Q: How can a small protein grip a site made mostly of β-strands, where backbone groups need hydrogen-bond partners and greasy side chains lie among charged ones? The target is a polymer-forming cytoskeletal family protein from Gammaproteobacteria.

Target sequence: MFKTNKPTQIREGQVDTMIGPQVVIRGDLHFSGGLYIEGRVIGKLVAQDGQPASLTLAENGSIEGEVRAPIVVLNGELNGDVYASERVELAAKARVQGNVHYKVVEMTAGSMLTGRLIHVDAHAAALPSPEALITADALMD

Starting minibinder: SEEAELILRFERDGRRERRRLRLTEEEDEELNEIIEKNGGAVFSTEAQNEALLRFFEEVERRRAQ

The predicted pose of the binder on its target:
């Protein structure tokens, strides 16, 4: 019995990179694909533009700072702000202090948020303005 | 869709439930007020699930008008 399986897209829960429970990172982490964090990150976690990406924070993991990714799943502690352009999930043991910018938010009973849920307009938040081209094109009358 | 979407997952009467709702900007503010009123959005008890459920039911009632 033989089959070939070739995943072509990132799925929630897929893990391509794991940061183990004894790891402490101070600084910025840029990633794509599925990132699973059991350790501690102090800084910014930023998904690379134009790449499928998801971030999962495990129950024992912690983040102090900013998270920017299409899909963010929180099971642990986050102090700071989240910018999730597609979906954020606050799982039952999630503890978030800060603002969560969301398009779709899923909250499971037991989760805790100290801060605000801020709806993100996909047109305003997802794209930097191409106004540099407009400014040059206008030729400043 | 580009509208805000809120999904609440909880257990009621031994059954797992999942409620989905699209919120207006005003309803998003109401949600944040409920979260703040509950001591910074603690969803650690069944009573706090009920507060969110009542909010969802109220929003659904407004739509049925």
């Amino acid at each position: 019995m033989f089959k070939t399986n070739k995943p072509t897209q990132i799925r929630e829960g897929q893990v391509d990179t794991m940061i183990g429970p004894q790891v402490v990172i101070r600084g910025d982490l840029h990633f794509s694909g599925g990132l699973y964090i059991e350790g501690r990150v102090i800084g910014k976690l930023v998904a690379q533009d134009g790449q499928p990406a998801s971030l999962t924070l495990a129950e024992n993991g912690s983040i102090e700072g900013e998270v920017r990714a299409p899909i963010v799943v929180l099971n642990g502690e986050l102090n700071g702000d989240v910018y999730a352009s597609e979906r954020v999930e606050l799982a039952a043991k999630a503890r978030v202090q800060g603002n969560v910018h969301y398009k779709v938010v899923e909250m499971t009973a037991g989760s805790m948020l100290t801060g605000r849920l801020i709806h993100v307009d996909a047109h305003a938040a997802a794209l930097p303005s191409p106004e540099a081209l407009i400014t040059a094109d206008a030729l400043m009358d | 869709s580009e509208e805000a979407e809120l999904i609440l997952r909880f257990e009621r009467d031994g059954r797992r439930e999942r409620r989905r709702l699209r919120l207006t900007e005003e309803e998003d503010e109401e949600l944040n007020e409920i979260i703040e009123k509950n001591g910074g959005a603690v969803f650690s008890t069944e009573a706090q699930n009920e507060a969110l459920l009542r909010f969802f039911e109220e929003v659904e009632r407004r739509r049925a008008q």

A: The starting model pairs the binder's first and third strands with the target's backbone, around target Lys103 to Ala109 and Ser111 to Leu113. Its first helix covers target Leu117. Below, residues numbered up to 65 are the binder's, and higher numbers are the target's. All structures and binding effects here are computed, and only experiments could confirm them.

Q: What does Leu6Phe do in the binder's first strand?

A: Predicted affinity is essentially unchanged. Leucine only grazes target Val105 and Met107, while the larger ring rests against both and reaches Leu117. The added contact brings no clear benefit, so the starting design remains the template, the design that receives the next mutations.

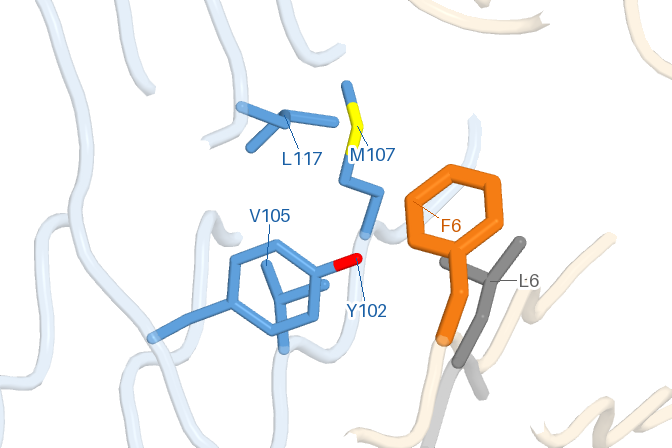
Leu6Phe near target Val105, Met107 and Leu117, with the old side chain gray, the new one orange and target residues blue. These views use one predicted model apiece and draw its polar contacts as dashes; the description keeps to bonds found in a majority of the models.

Q: And Ile7Val + Leu8Pro + Gly40Glu + Asn49Asp?

A: Predicted affinity is far lower, and the model finds no reliable binding arrangement. In the template, Ile7 pairs with the backbone of target Val105 and Met107, and Leu8 lies against Met107. Proline lacks a backbone NH and tends to distort strands, making it a plausible culprit, though the other mutations may contribute.

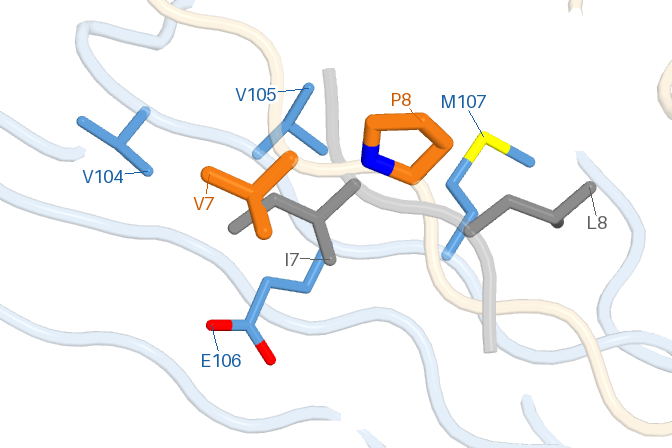
Ile7Val and Leu8Pro beside target Val104 to Met107.

Q: What about Glu3Ile, in the loop before that strand?

A: It leaves predicted affinity about level. Glutamate brushes target Lys103 and His119, and isoleucine brushes only His119. Binder Val42 gains contact with Leu113, but neither side chain at position 3 appears to do much.

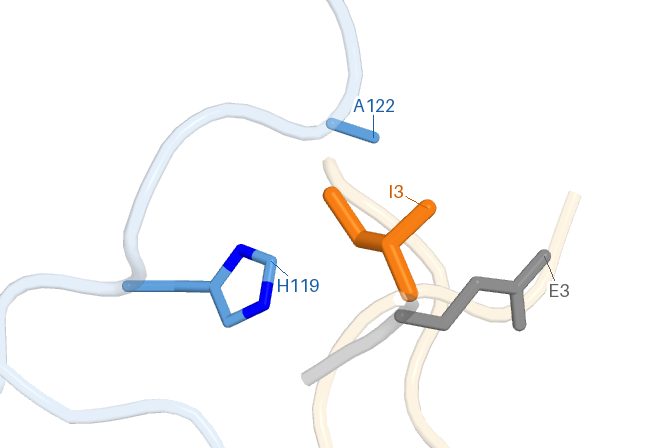
Glu3Ile near target His119 and Ala122.

Q: How does Asp28Asn fare in the first helix?

A: Predicted affinity is much higher, and this mutant becomes the template. Asparagine keeps aspartate's hydrogen bond to target Tyr102 and adds one to the backbone of Leu117. The likely reason is that its amide can donate a hydrogen bond to a backbone carbonyl, which a charged carboxylate cannot. The gain comes despite the loss of binder Glu36's salt bridge to Arg116.

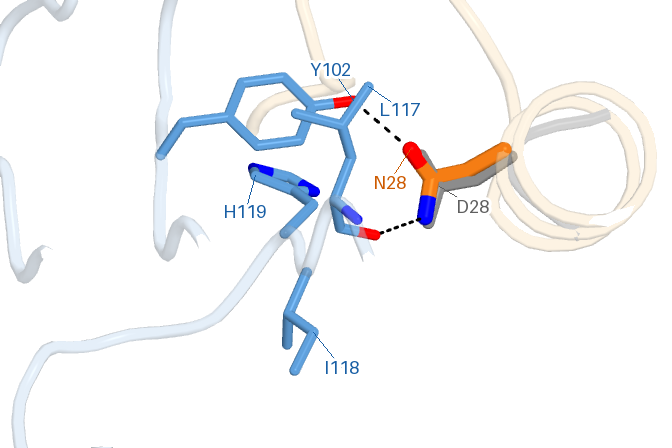
Asp28Asn among target Tyr102, Leu117, Ile118 and His119.

Q: What happens with Glu2Asp + Val42Leu?

A: The pair gives higher predicted affinity and is carried forward. Where Glu2 hardly met the target, Asp2 makes a backbone hydrogen bond to His119 and lies against Asp121, despite their like charges. Leu42 keeps valine's contact with target Met107, although backbone bonds from position 42 to Gly110 and Ser111, and from Gly40 to Leu113, disappear. The new attachment at the N-terminus may help, but neither mutation is tested alone.

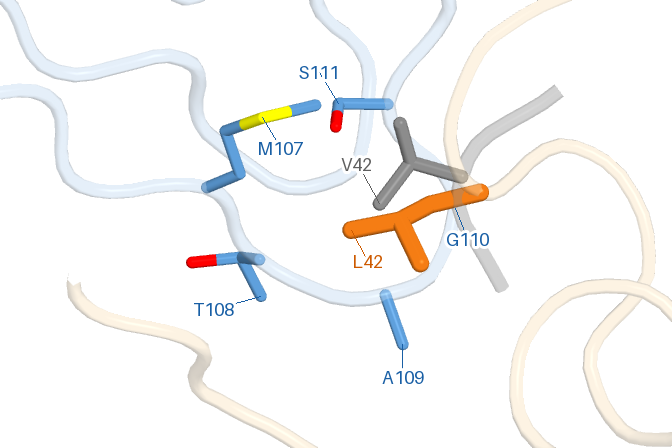
Val42Leu beside target Met107 to Ser111.

Q: And Leu6Val + Phe10Tyr + Asn28Val + Leu31Ile?

A: Predicted affinity is lower. Val28 cannot make asparagine's hydrogen bonds to target Tyr102 and Leu117, and Ile31 largely withdraws from Leu117. Val6 trades Met107 for Tyr102, binder Leu8 gains contact with Met107, and position 10 stays marginal. Losing the amide is a reasonable suspect, although this mutant does not isolate it.

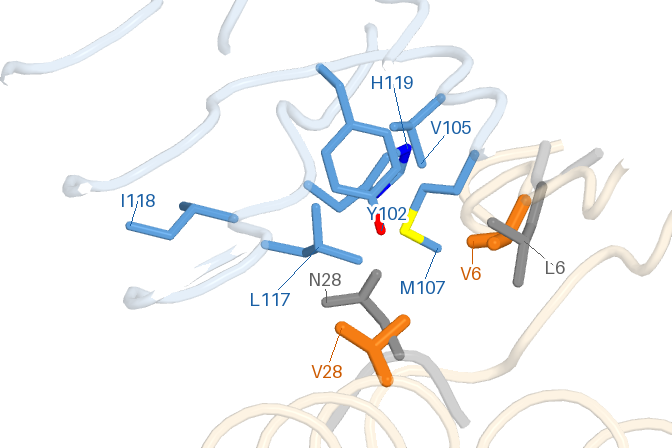
Asn28Val and Leu6Val near target Tyr102, Val105, Met107 and Leu117.

Q: What does Gly40Trp do in the loop before the third strand?

A: It lowers predicted affinity. Glycine only skims target Leu113, whereas tryptophan lies against Gln97, Met112 and Thr114, so the contacts do not explain the drop. The loop may need a backbone shape that glycine adopts more easily.

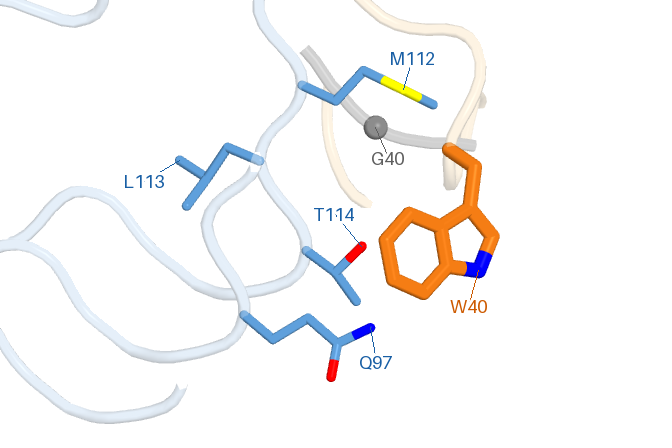
Gly40Trp near target Gln97, Met112, Leu113 and Thr114.

Q: How about Leu8Phe?

A: Predicted affinity hardly moves, and the template stays. Leucine has only slight contact with target Met107, while phenylalanine settles against Met107 and Ala109. As at position 6, a ring fits without a clear advantage.

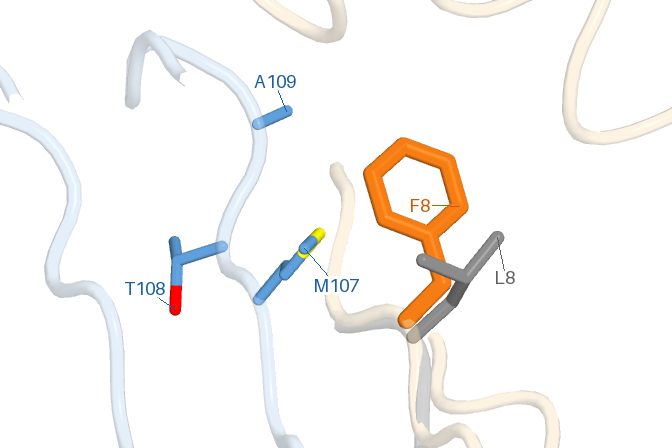
Leu8Phe beside target Met107, Thr108 and Ala109.

Q: What comes of Phe10Met + Glu25Lys + Asn32His + Phe43Tyr?

A: Predicted affinity is far lower, with no dependable model of the complex. In the template, both phenylalanines have little target contact, Glu25 hydrogen-bonds to His119, and Asn32 lies against Arg116 and Leu117 while bonding to the latter's backbone. Disturbing these helix contacts could be costly, but the cause cannot be pinned down.

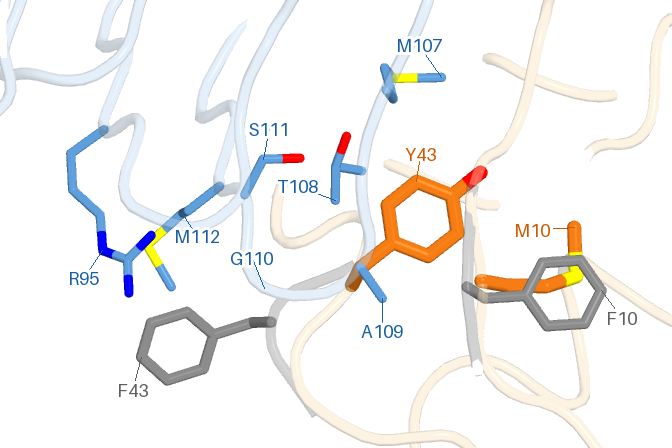
Phe43Tyr and Phe10Met near target Arg95 and Met107 to Met112.

Q: And Leu6Phe + Ser44Leu?

A: This mutant has lower predicted affinity. Phe6 again extends to target Leu117, and Leu44, in the third strand, meets Met112 where serine had no consistent partner. These added contacts do not account for the loss.

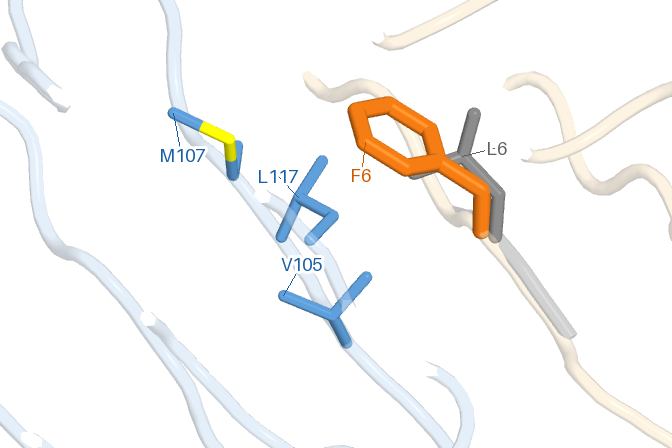
Leu6Phe near target Val105, Met107 and Leu117, with the old binder overlaid on the new pose.

Q: What about Leu31Met + Asn32Ala, neighbors in the first helix?

A: Predicted affinity is much lower. Met31 still rests on target Leu117. Ala32 keeps contact with Arg116 but loses both the packing against Leu117 and the hydrogen bond to its backbone, and binder Leu42 leaves Met107. This suggests that the Asn32 amide matters, though methionine may share the blame.

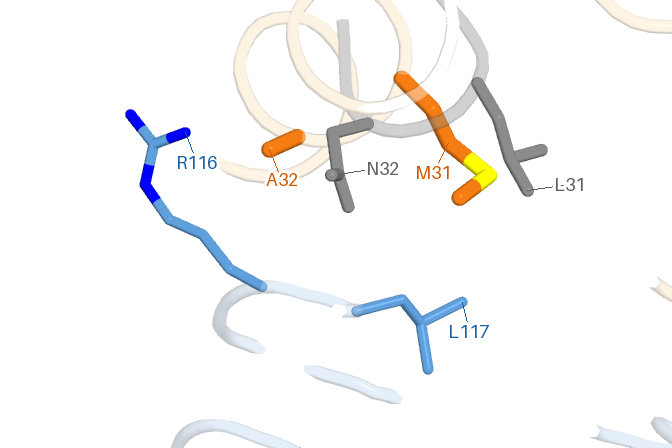
Asn32Ala and Leu31Met beside target Arg116 and Leu117.

Q: How does Glu3Met + Leu8Ile + Ala41Gln + Asn49Ile turn out?

A: Predicted affinity is higher, and all four mutations enter the template. Gln41 gives up alanine's backbone bond to target Leu113 but lies along Met112 and Thr114, while binder Gly40 gains a backbone bond to Gly115. Ile49, in the second helix, makes firmer contact with Ala109 than asparagine did. Positions 3 and 8 remain peripheral, so the gain may come from 41 and 49, though no mutation is isolated.

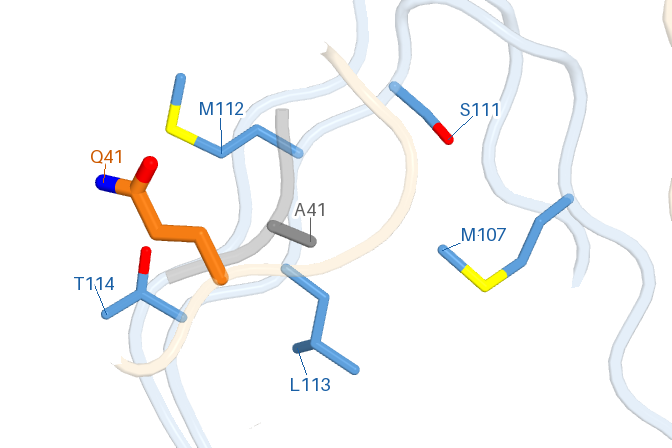
Ala41Gln near target Met107 and Ser111 to Thr114.

Q: What does Ser44Leu do by itself on this template?

A: It gives higher predicted affinity and is kept. Here serine already pairs with the backbone of target Ser111 and touches Met112. Leucine pairs with both Gly110 and Ser111 and sets its nonpolar side chain against Met107 and Ala109. Binder Phe43 shifts from Met107 to Gly110 and Met112, Gln41 now hydrogen-bonds to Thr114, and Glu25 loses its bond to His119. Leu44 sat differently in the earlier mutant with Phe6, so its value probably depends on its neighbors and on how the strand aligns.

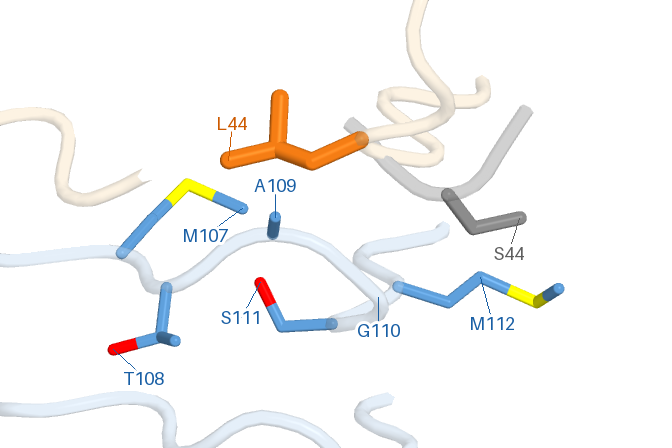
Ser44Leu beside target Met107 to Met112.

Q: And Asp2Glu + Met3Lys + Ile7Ala + Leu31Lys?

A: Predicted affinity is far lower, and no credible bound structure emerges. Lys31 puts a charge where leucine covered target Leu117. Ala7 shortens a side chain that lay against Glu106, and alanine favors strands less than isoleucine does. Either could hurt, as could disturbing Asp2's hold on His119.

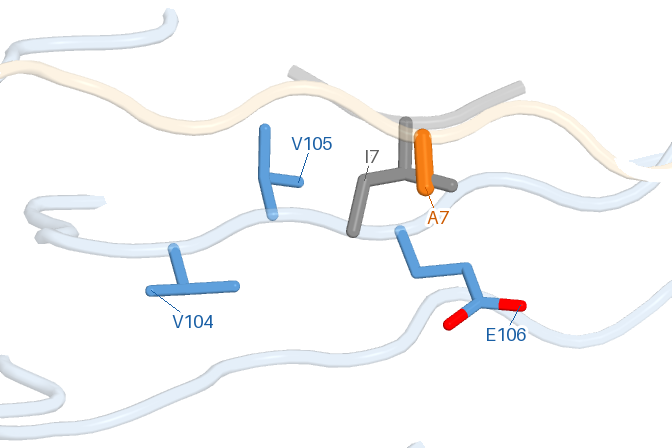
Ile7Ala beside target Val104, Val105 and Glu106.

Q: What about Leu42Met?

A: Predicted affinity is about the same, so leucine stays. Both residues touch target Met107 and pair with the backbone of Leu113, and methionine also reaches Leu117. Either nonpolar chain seems adequate.

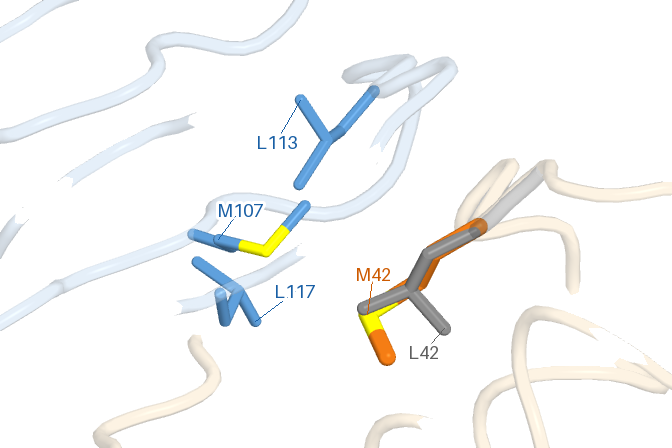
Leu42Met among target Met107, Leu113 and Leu117.

Q: How does Arg9Tyr fare in the first strand?

A: There is no clear change in predicted affinity, and arginine is retained. Its salt bridges to target Glu89 and Glu106 vanish, as does binder Arg18's bridge to Glu106. Tyrosine hydrogen-bonds to Glu106, and keeps the packing against Glu106 and Thr108 and the backbone pairing with Met107 and Ala109. Those shared contacts appear to matter more than charge.

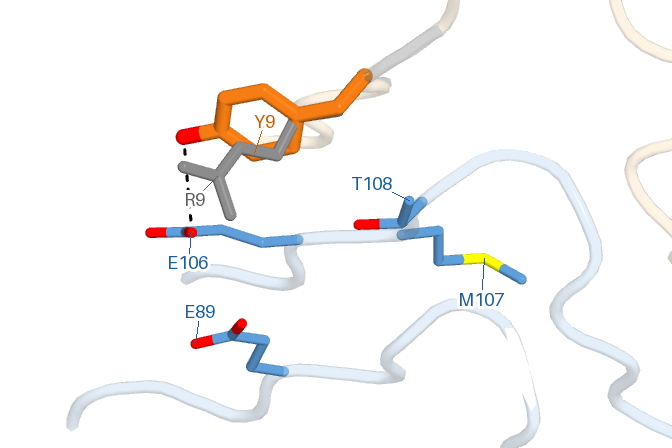
Arg9Tyr near target Glu89, Glu106, Met107 and Thr108.

Q: And Met3Tyr + Glu5Asp + Ile35Leu + Phe43Met?

A: Predicted affinity is much lower. Tyr3 remains peripheral, Asp5 keeps its pairing with target Lys103 and Val105, and Leu35 still meets Leu117. Met43 loses contact with Gly110, and binder Leu31 loses Leu117. These changes only partly explain so large a drop, and aspartate's poor fit to strands may add to it.

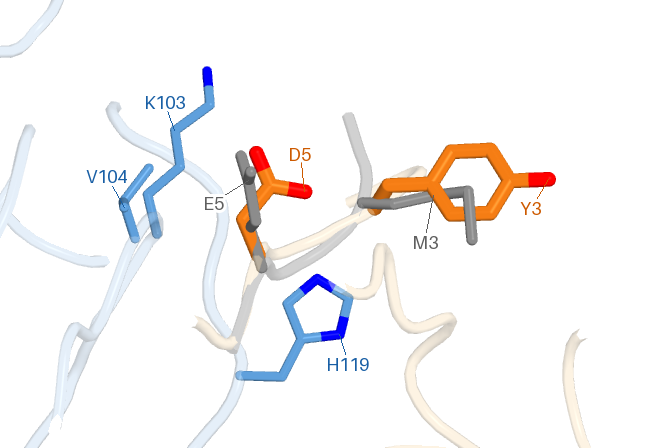
Glu5Asp and Met3Tyr near target Lys103, Val104 and His119.

Q: Which design is best overall?

A: It carries Glu2Asp + Glu3Met + Leu8Ile + Asp28Asn + Ala41Gln + Val42Leu + Ser44Leu + Asn49Ile. Its predicted affinity is far higher than the starting design's, and its interface is modelled with confidence.

Final sequence: SDMAELIIRFERDGRRERRRLRLTEEENEELNEIIEKNGGQLFLTEAQIEALLRFFEEVERRRAQ

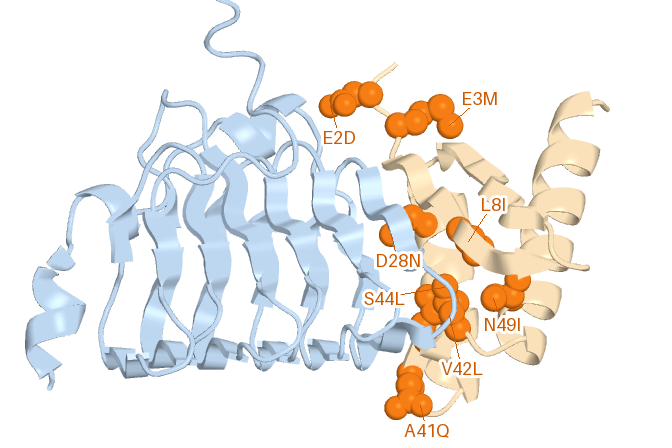
The final complex, with the target pale blue, the binder pale orange and side chains that differ from the start as orange spheres.

Q: What does this target want from a binder?

A: The predictions favor backbone pairing on both sides of the site. Binder positions 5, 7 and 9 pair along target Lys103 to Ala109, and positions 40, 42 and 44 along Gly110 to Gly115. Between them, the helix supplies asparagines at 28 and 32 to bond with the backbone of Leu117, while Leu31 and Ile35 cover its side chain. Around target Met107 and Ala109, the models favor nonpolar residues: leucine or methionine at 42, leucine at 44 given suitable neighbors, and possibly isoleucine at 49.

Position 9 accepts arginine or tyrosine, and aromatic rings at 6 or 8 bring no clear predicted gain. The predictions argue against aspartate at 28 and tryptophan at 40. Less certainly, since these mutations come in groups, they also discourage replacing either helix asparagine, placing a charge at 31, or putting proline or other poor strand formers in the first strand.